# Shaping a minibinder against a cupin barrel protein

The target was a Cupin 2 conserved barrel domain protein from Desulfovibrionaceae.

Target sequence: MAGERPYFIQRRTVVAETPRLRVAEMTLGPGEHVPLHKHSRASDVFYCLAGRLRLVAGQPGERDGEEAVLAPGESFSVAAGRPHMAVNDGADTCRYLLVQHGETIDYVPLGENEEA

Starting binder: SFMDLVDLLFDILEEFAEELKGKFKFDFEEIKEFVKELVGKKSKEIVIDFLLALIEIFEEFLDLYKKGEGSDEELEKDFAEKLEKLKEEFKKQ

A model of the two together, with the target as the first chain:
């Protein structure tokens, strides 16, 4: 259940992986997103390679919510356990590196799942 | 920050080296000094491209080592040659 990927994006390529680290190159077409989720014991670093990427961290309605829009060369970090989502709301394809690090790397969906 | 990303990419390289259980000496301080020089002279894209390419060379090295292909000395020589070629390529960019 928790390991199922409930989202559709243009491409995800794992560049390197160890038990405590994963580097992936993510490609989101216009309007694609990674829905709200969290990693229980891992942190994320997002580094934009091309296009633009909108990151939203925190639960919907949370007073301490954060939002960032990354241009190429900009980064954003999400602490372990903090809900977040990633959105390409631009007109061009977005590419970014996702570096995940921690004790273990899980995926816990928190929003409505996209069912086929 | 950008330097946090660089540090995390180095953590991956160090974990690959630990899988080799200390059989090979990799001079990570020399590589870190080279990356520091790149950061001061080159774009962030060039620095990241170098680190990703280096990760690929390490992955290939680890894969060959696990398969038992070639002697340890041959593998170490091959890695050193690929590393030097990579450093030269990125000095020129």
């Amino acid at each position: 259940m928790a390991g199922e990927r409930p989202y559709f994006i243009q491409r995800r390529t794992v560049v390197a992986e160890t038990p405590r680290l994963r580097v992936a190159e993510m490609t989101l077409g216009p309007g694609e997103h990674v829905p709200l989720h969290k990693h229980s014991r891992a942190s994320d670093v997002f580094y934009c390679l091309a296009g633009r990427l909108r990151l939203v961290a925190g639960q919907p309605g949370e007073r301490d919510g954060e939002e960032a829009v990354l241009a190429p060369g900009e980064s954003f970090s999400v602490a372990a356990g903090r809900p977040h989502m990633a959105v390409n709301d631009g007109a061009d394809t977005c590419r970014y590196l996702l570096v995940q690090h921690g004790e273990t790397i899980d995926y816990v969906p928190l929003g409505e799942n996209e069912e086929a | 920050s950008f330097m946090d990303l660089v540090d995390l990419l180095f953590d991956i390289l160090e974990e690959f080296a630990e899988e080799l259980k200390g059989k090979f000496k990799f001079d990570f301080e020399e590589i870190k000094e080279f990356v520091k020089e790149l950061v001061g002279k080159k774009s962030k894209e060039i620095v990241i491209d170098f680190l990703l390419a280096l990760i690929e060379i390490f992955e290939e090295f680890l894969d060959l080592y696990k398969k038992g292909e070639g002697s340890d000395e041959e593998l170490e020589k091959d890695f050193a040659e690929k590393l030097e070629k990579l450093k030269e390529e990125f000095k020129k960019q």

All structures and effects on binding described here were computed predictions, not measurements.

## Along target residues 15 to 18

Round 1 made E59N in binder helix 3, where the glutamate had rested against target A16. After this substitution, the binder was predicted to hold the target far more tightly than the starting design did. The asparagine formed a hydrogen bond to the backbone of target V15, while binder I12 traded target V23 for T18. A short, neutral amide can both donate and accept hydrogen bonds, which probably suited this strand's backbone better than a carboxylate did. This design became the parent, the base for further substitutions.

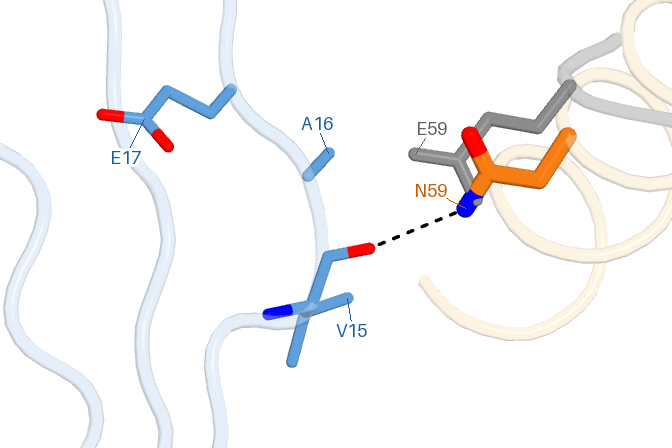
E59N beside target V15, A16 and E17, with the old side chain in gray, the new one in orange and target residues in blue. Here and below, any dashes link polar atoms that lie close in one sampled model; the text goes by what most predictions agree on, which may be fewer bonds.

Round 2 tried F16I in binder helix 1, replacing a ring that lay against target A16 and T18. The short version: binding was predicted to improve, and F16I was kept. The isoleucine only grazed those residues, but binder I12 regained target V23. Removing the bulky ring may have let the neighboring turn of helix settle more comfortably.

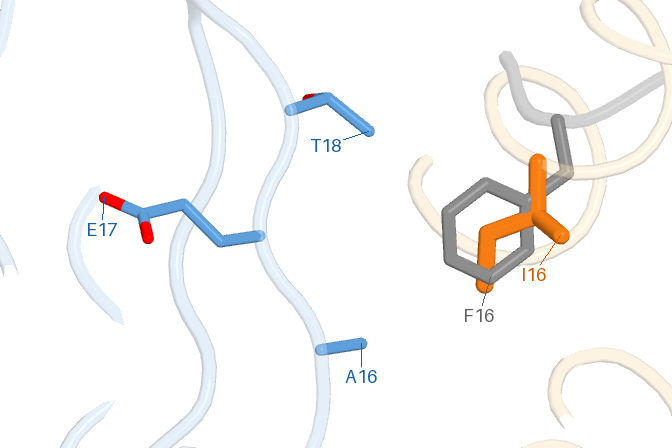
F16I near target A16, E17 and T18.

Round 3 combined E56R/E81K, in binder helices 3 and 4, where neither glutamate had a lasting contact with the target. In the prediction the pair seemed to help binding, and both joined the parent. Binder R56 leaned on target V15 and made a salt bridge with target E25, whereas K81 stayed out of the interface. Binder L9 also picked up target L97, and binder E15 let go of target L21. A positive charge near an acidic target residue is a tempting explanation, but neither substitution was tested alone.

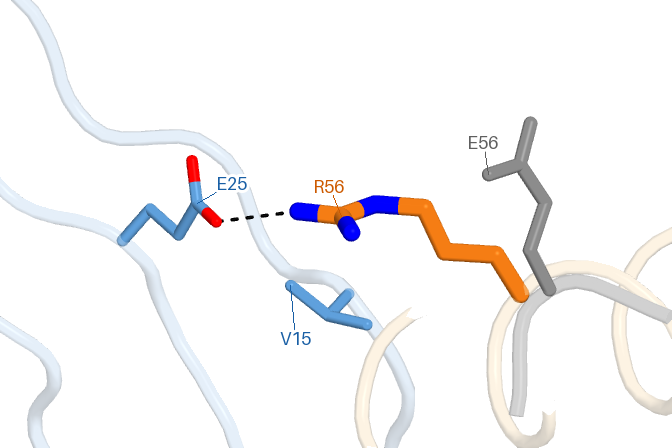
E56R with target V15 and E25.

## The hydrophobic patch around target Y47

Round 4 made L5F in binder helix 1, where the leucine sat against target Y47 and V99. Introduced into the parent, it produced a large loss in predicted binding and was set aside. The ring actually reached further, covering target V45, Y47, L97 and V99, and binder I12 gained target V99. However, binder L8 lost target H101, and binder L9 lost target V23 and L97. In this parent, the ring apparently fitted only at its neighbors' expense.

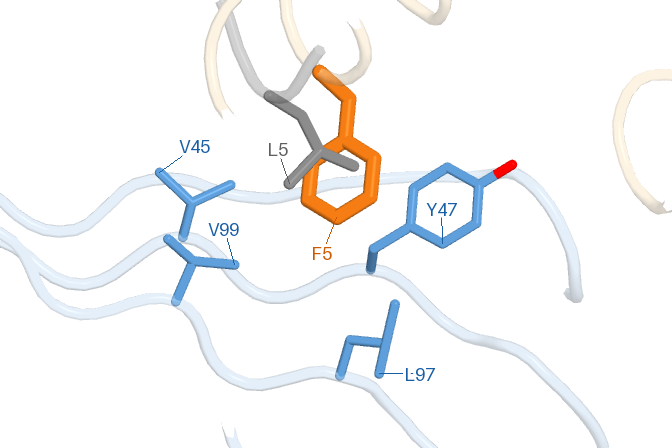
L5F among target V45, Y47, L97 and V99.

Round 5, F2Y, added a hydroxyl to a helix 1 ring that touched target Y47. The computed effect on binding was strongly negative, so the phenylalanine stayed. The tyrosine kept no stable contact with the target, perhaps because its polar tip was hard to accommodate where the plain ring had been.

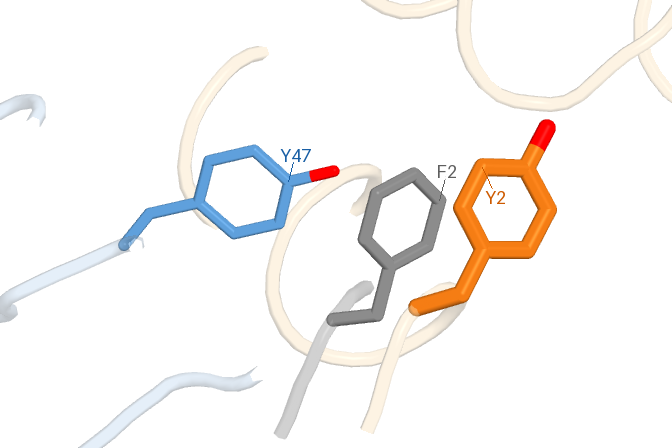
F2Y beside target Y47.

## Around target A16 and T18

Round 6 paired E15M/N59V. Binder E15 had touched and hydrogen-bonded to target T18, while binder N59 bonded to the backbone of target V15 and lay against A16. With both applied, predicted binding was greatly reduced, and the parent was retained. The binder shifted, placing M15 on target H101 and V59 on target A16 and T18, and its L5, L8 and L9 lost target V99, H101 and V23, respectively. Neither new side chain could replace the old hydrogen bonds, which may have helped keep the helices in register.

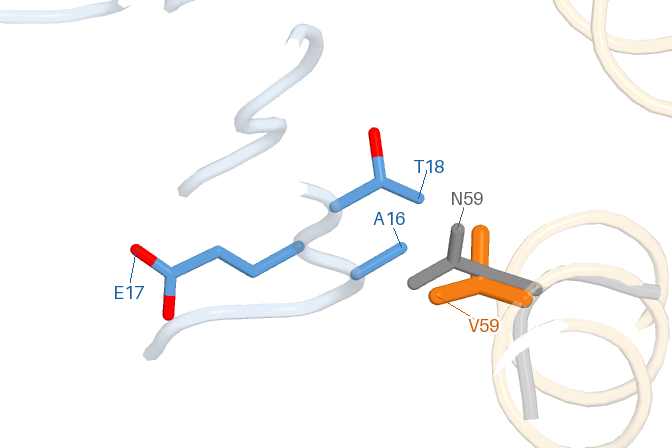
N59V near target A16, E17 and T18, with the old binder superimposed on the new pose.

Round 7 tested I55L in binder helix 3, at a residue touching target V15. Afterward, the modelled binder held on about as tightly as the parent, which kept its isoleucine. The leucine reached target A16 and V23 as well as V15. Either aliphatic shape seemed adequate, and the wider reach brought no evident benefit.

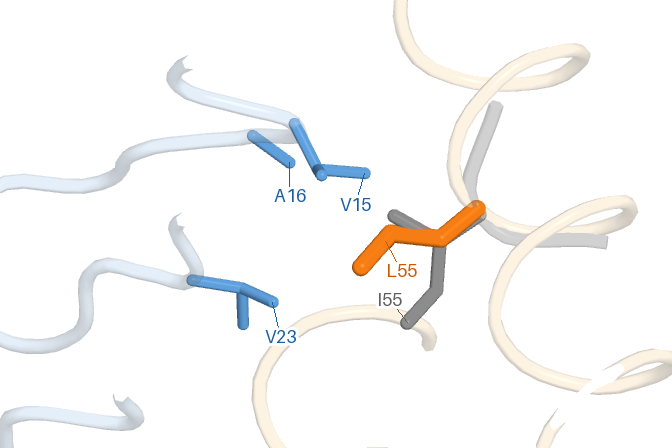
I55L with target V15, A16 and V23.

Round 8 made L62Y further along helix 3, where the leucine had no persistent target contact. In short, the prediction was much worse binding, and the variant was dropped. The tyrosine reached target T18, but binder L5 lost target V99 and binder L9 lost target V23 and L97. With this parent's side chains, making room for the ring plausibly disturbed the seating of helix 1.

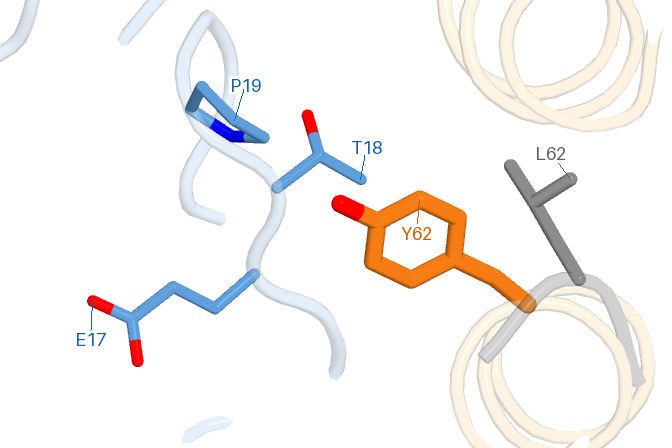
L62Y near target E17, T18 and P19, with the old binder overlaid on the new pose.

## Helix 1 and its neighbors across the target strands

Round 9, I12V, shortened a helix 1 side chain that spanned target A16, E17, T18, L21 and V23. As modelled, it seemed to hurt binding badly, and the parent stood. The valine retained only target L21 and V23. Presumably nothing in this background compensated for the contacts lost along target A16 to T18.

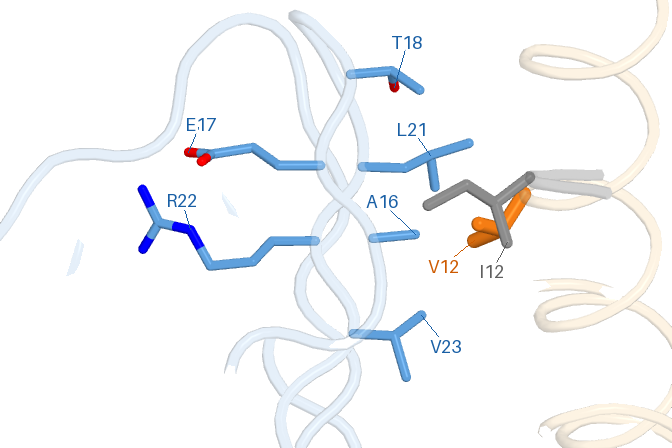
I12V with target A16 to T18 and L21 to V23.

Round 10 combined L5F/I12V/L52I/L62Y. In the parent, binder L5 touched target Y47 and V99, I12 spanned target A16 to T18 plus L21 and V23, L52 in helix 3 met target L97, and L62 had no regular partner. Together the substitutions produced a gain in predicted binding, and all four were carried forward.

Binder F5 covered target V45, Y47, L97 and V99, V12 held target L21 and V23, I52 bridged target V15 and L97, and Y62 met target T18. Binder E15 and I16 gained target L21, and binder E19 gained target T18. In exchange, binder L8 lost target H101, L9 lost target V23, and E15 lost its hydrogen bond to target T18.

Three of these substitutions had each been strongly unfavorable alone. Perhaps the smaller valine allowed a seating that accommodated both new rings. L52I was never tried by itself, though, so the gain could be assigned only to the combination.

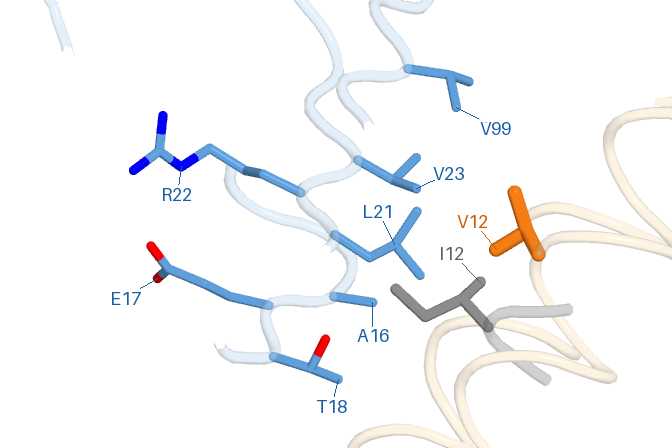
I12V with target A16 to T18, L21 to V23, and V99.

Round 11 made F2Y/L9K in helix 1, where binder F2 by then only brushed target Y47 and L9 rested on target L97. The predicted effect on binding was sharply negative, and neither was kept. Binder Y2 still brushed target Y47, K9 merely skimmed target V23, L97 and V99, and F5 lost target V99. A charge facing this greasy surface was probably costly, although F2Y had been unfavorable before and could have contributed.

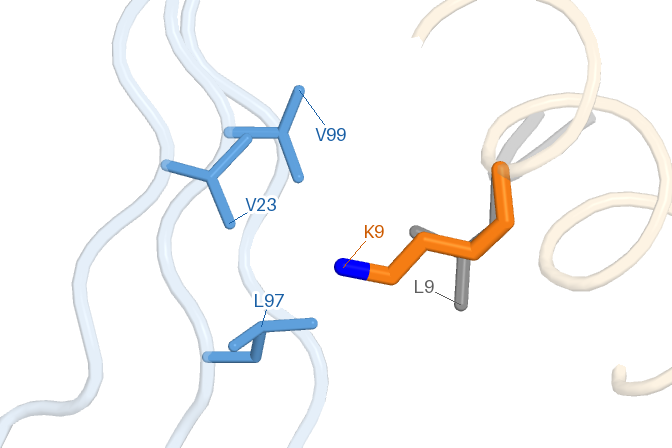
L9K near target V23, L97 and V99.

Round 12 changed helix 1 with F5W/V12E/E15D/E19D. Binder F5 had covered the patch around target Y47, V12 touched target L21 and V23, E15 met target L21 and formed a salt bridge with target R20, and E19 touched target T18. With these applied, binding was expected to be much weaker, and the set was discarded. The binder could not be placed reliably, so no contacts could explain the result. An oversized ring, a buried carboxylate and shortened acidic side chains were all possible causes.

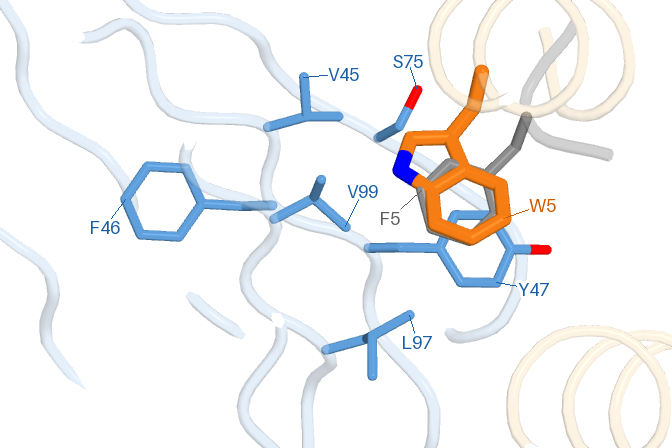
F5W with target residues including V45, Y47, L97 and V99.

## Helix 3 and its neighbors near target V15

Round 13 tried I52M, at the binder residue bridging target V15 and L97. After the substitution, the predicted grip was about as tight as the parent's, and I52 remained. The methionine kept both partners and added target V23, while binder I55 lost target V15. The flexible chain seemed to redistribute the packing without improving it.

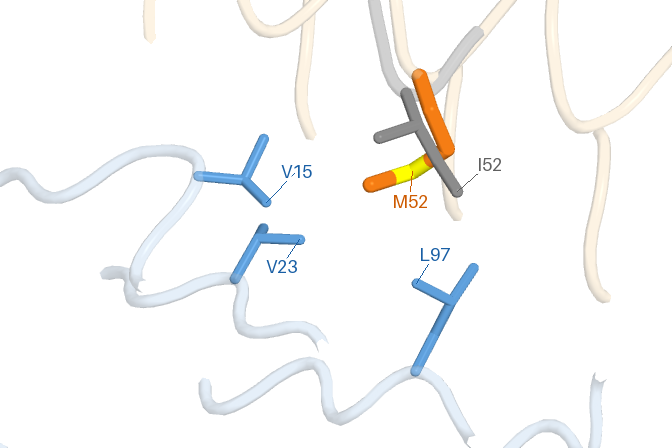
I52M among target V15, V23 and L97.

Round 14 made L8I/V12Y/I52F/I55F across helices 1 and 3. Binder L8 had touched target V45 and V99, V12 target L21 and V23, I52 target V15 and L97, and I55 target V15. The computed verdict was far worse binding, leaving the parent unchanged.

The binder moved on the target. Its I8 kept only target V45, Y12 lay on target L21, V99 and H101, F52 added target V23, and F55 switched to target A16, L21 and V23. Among other rearrangements, binder E19 left target T18 for R20, and binder E15 lost target L21. Three added rings may have overfilled the interface, though no single substitution could be blamed.

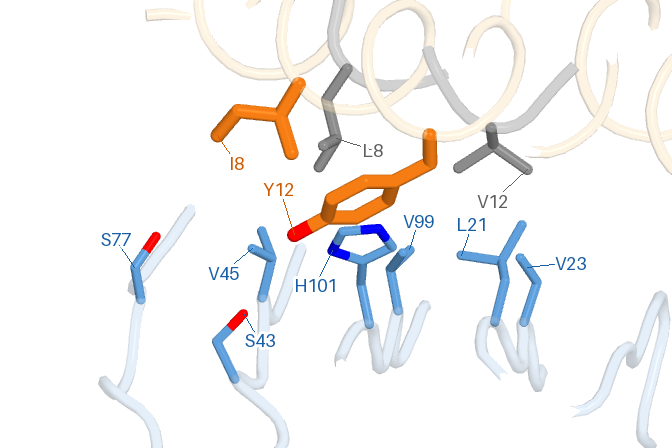
V12Y and L8I with target residues including L21, V23, V45, V99 and H101.

Round 15 tested R56H. In this parent the binder's arginine leaned on target V15, without its earlier salt bridge. The substitution looked neutral for predicted binding and was not adopted. The histidine made only glancing contact with target V15, suggesting that the arginine's packing contributed little by this stage.

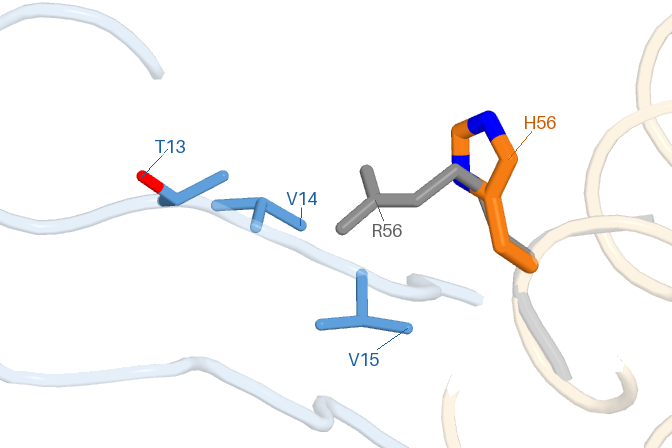
R56H beside target T13, V14 and V15.

Round 16 made N59V alone. The binder's asparagine lay against target A16, and its hydrogen bond now went to the backbone of target E17. Introduced into the parent, the valine produced a loss in predicted binding and was rejected. It still touched target A16, but the hydrogen bond was gone. Binder I16, E19 and I52 lost target L21, T18 and V15, respectively, although binder F2 gained target Y47. Taken with round 1, this suggested that an amide bonded to the target backbone helped position the binder.

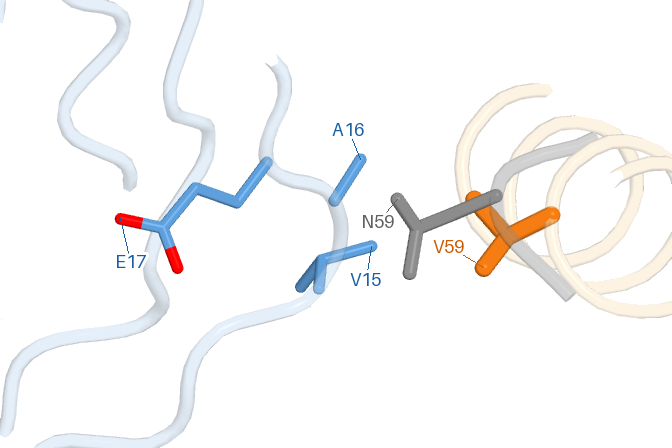
N59V beside target V15, A16 and E17.

## The interface as a whole

The best design came from round 10 and carried L5F/I12V/F16I/L52I/E56R/E59N/L62Y/E81K. It was predicted to bind far better than the starting design, and its interface was modelled with confidence.

Final binder: SFMDFVDLLFDVLEEIAEELKGKFKFDFEEIKEFVKELVGKKSKEIVIDFLIALIRIFNEFYDLYKKGEGSDEELEKDFAKKLEKLKEEFKKQ

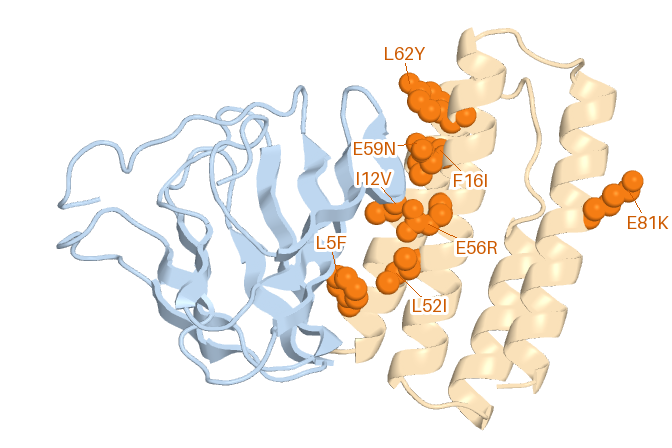
The final complex, with the target in pale blue, the binder in pale orange and side chains that differ from the start as orange spheres.

The predictions favored a mostly aliphatic face on binder helices 1 and 3. Binder F5, L8, L9 and I48 covered the target patch of V45, Y47, L97 and V99. Binder V12 and I16 met the target around L21, and I52 and I55 lay on target V15, with methionine tolerated at 52 and leucine at 55. Size had to be balanced across this face: rings at binder positions 5 and 62 and valine at 12 were favored only as a set that included I52.

Among the binder's polar positions, the clearest preference was for asparagine at 59, bonded to the target backbone. Glutamates at 15 and 19 met target R20 and T18, respectively, though neither was tested alone, and position 56 accepted arginine or histidine. The predictions argued against tyrosine at binder position 2, glutamate or valine at 59, and combinations that put charge at 9 or 12 or crowded rings into 12, 52 and 55.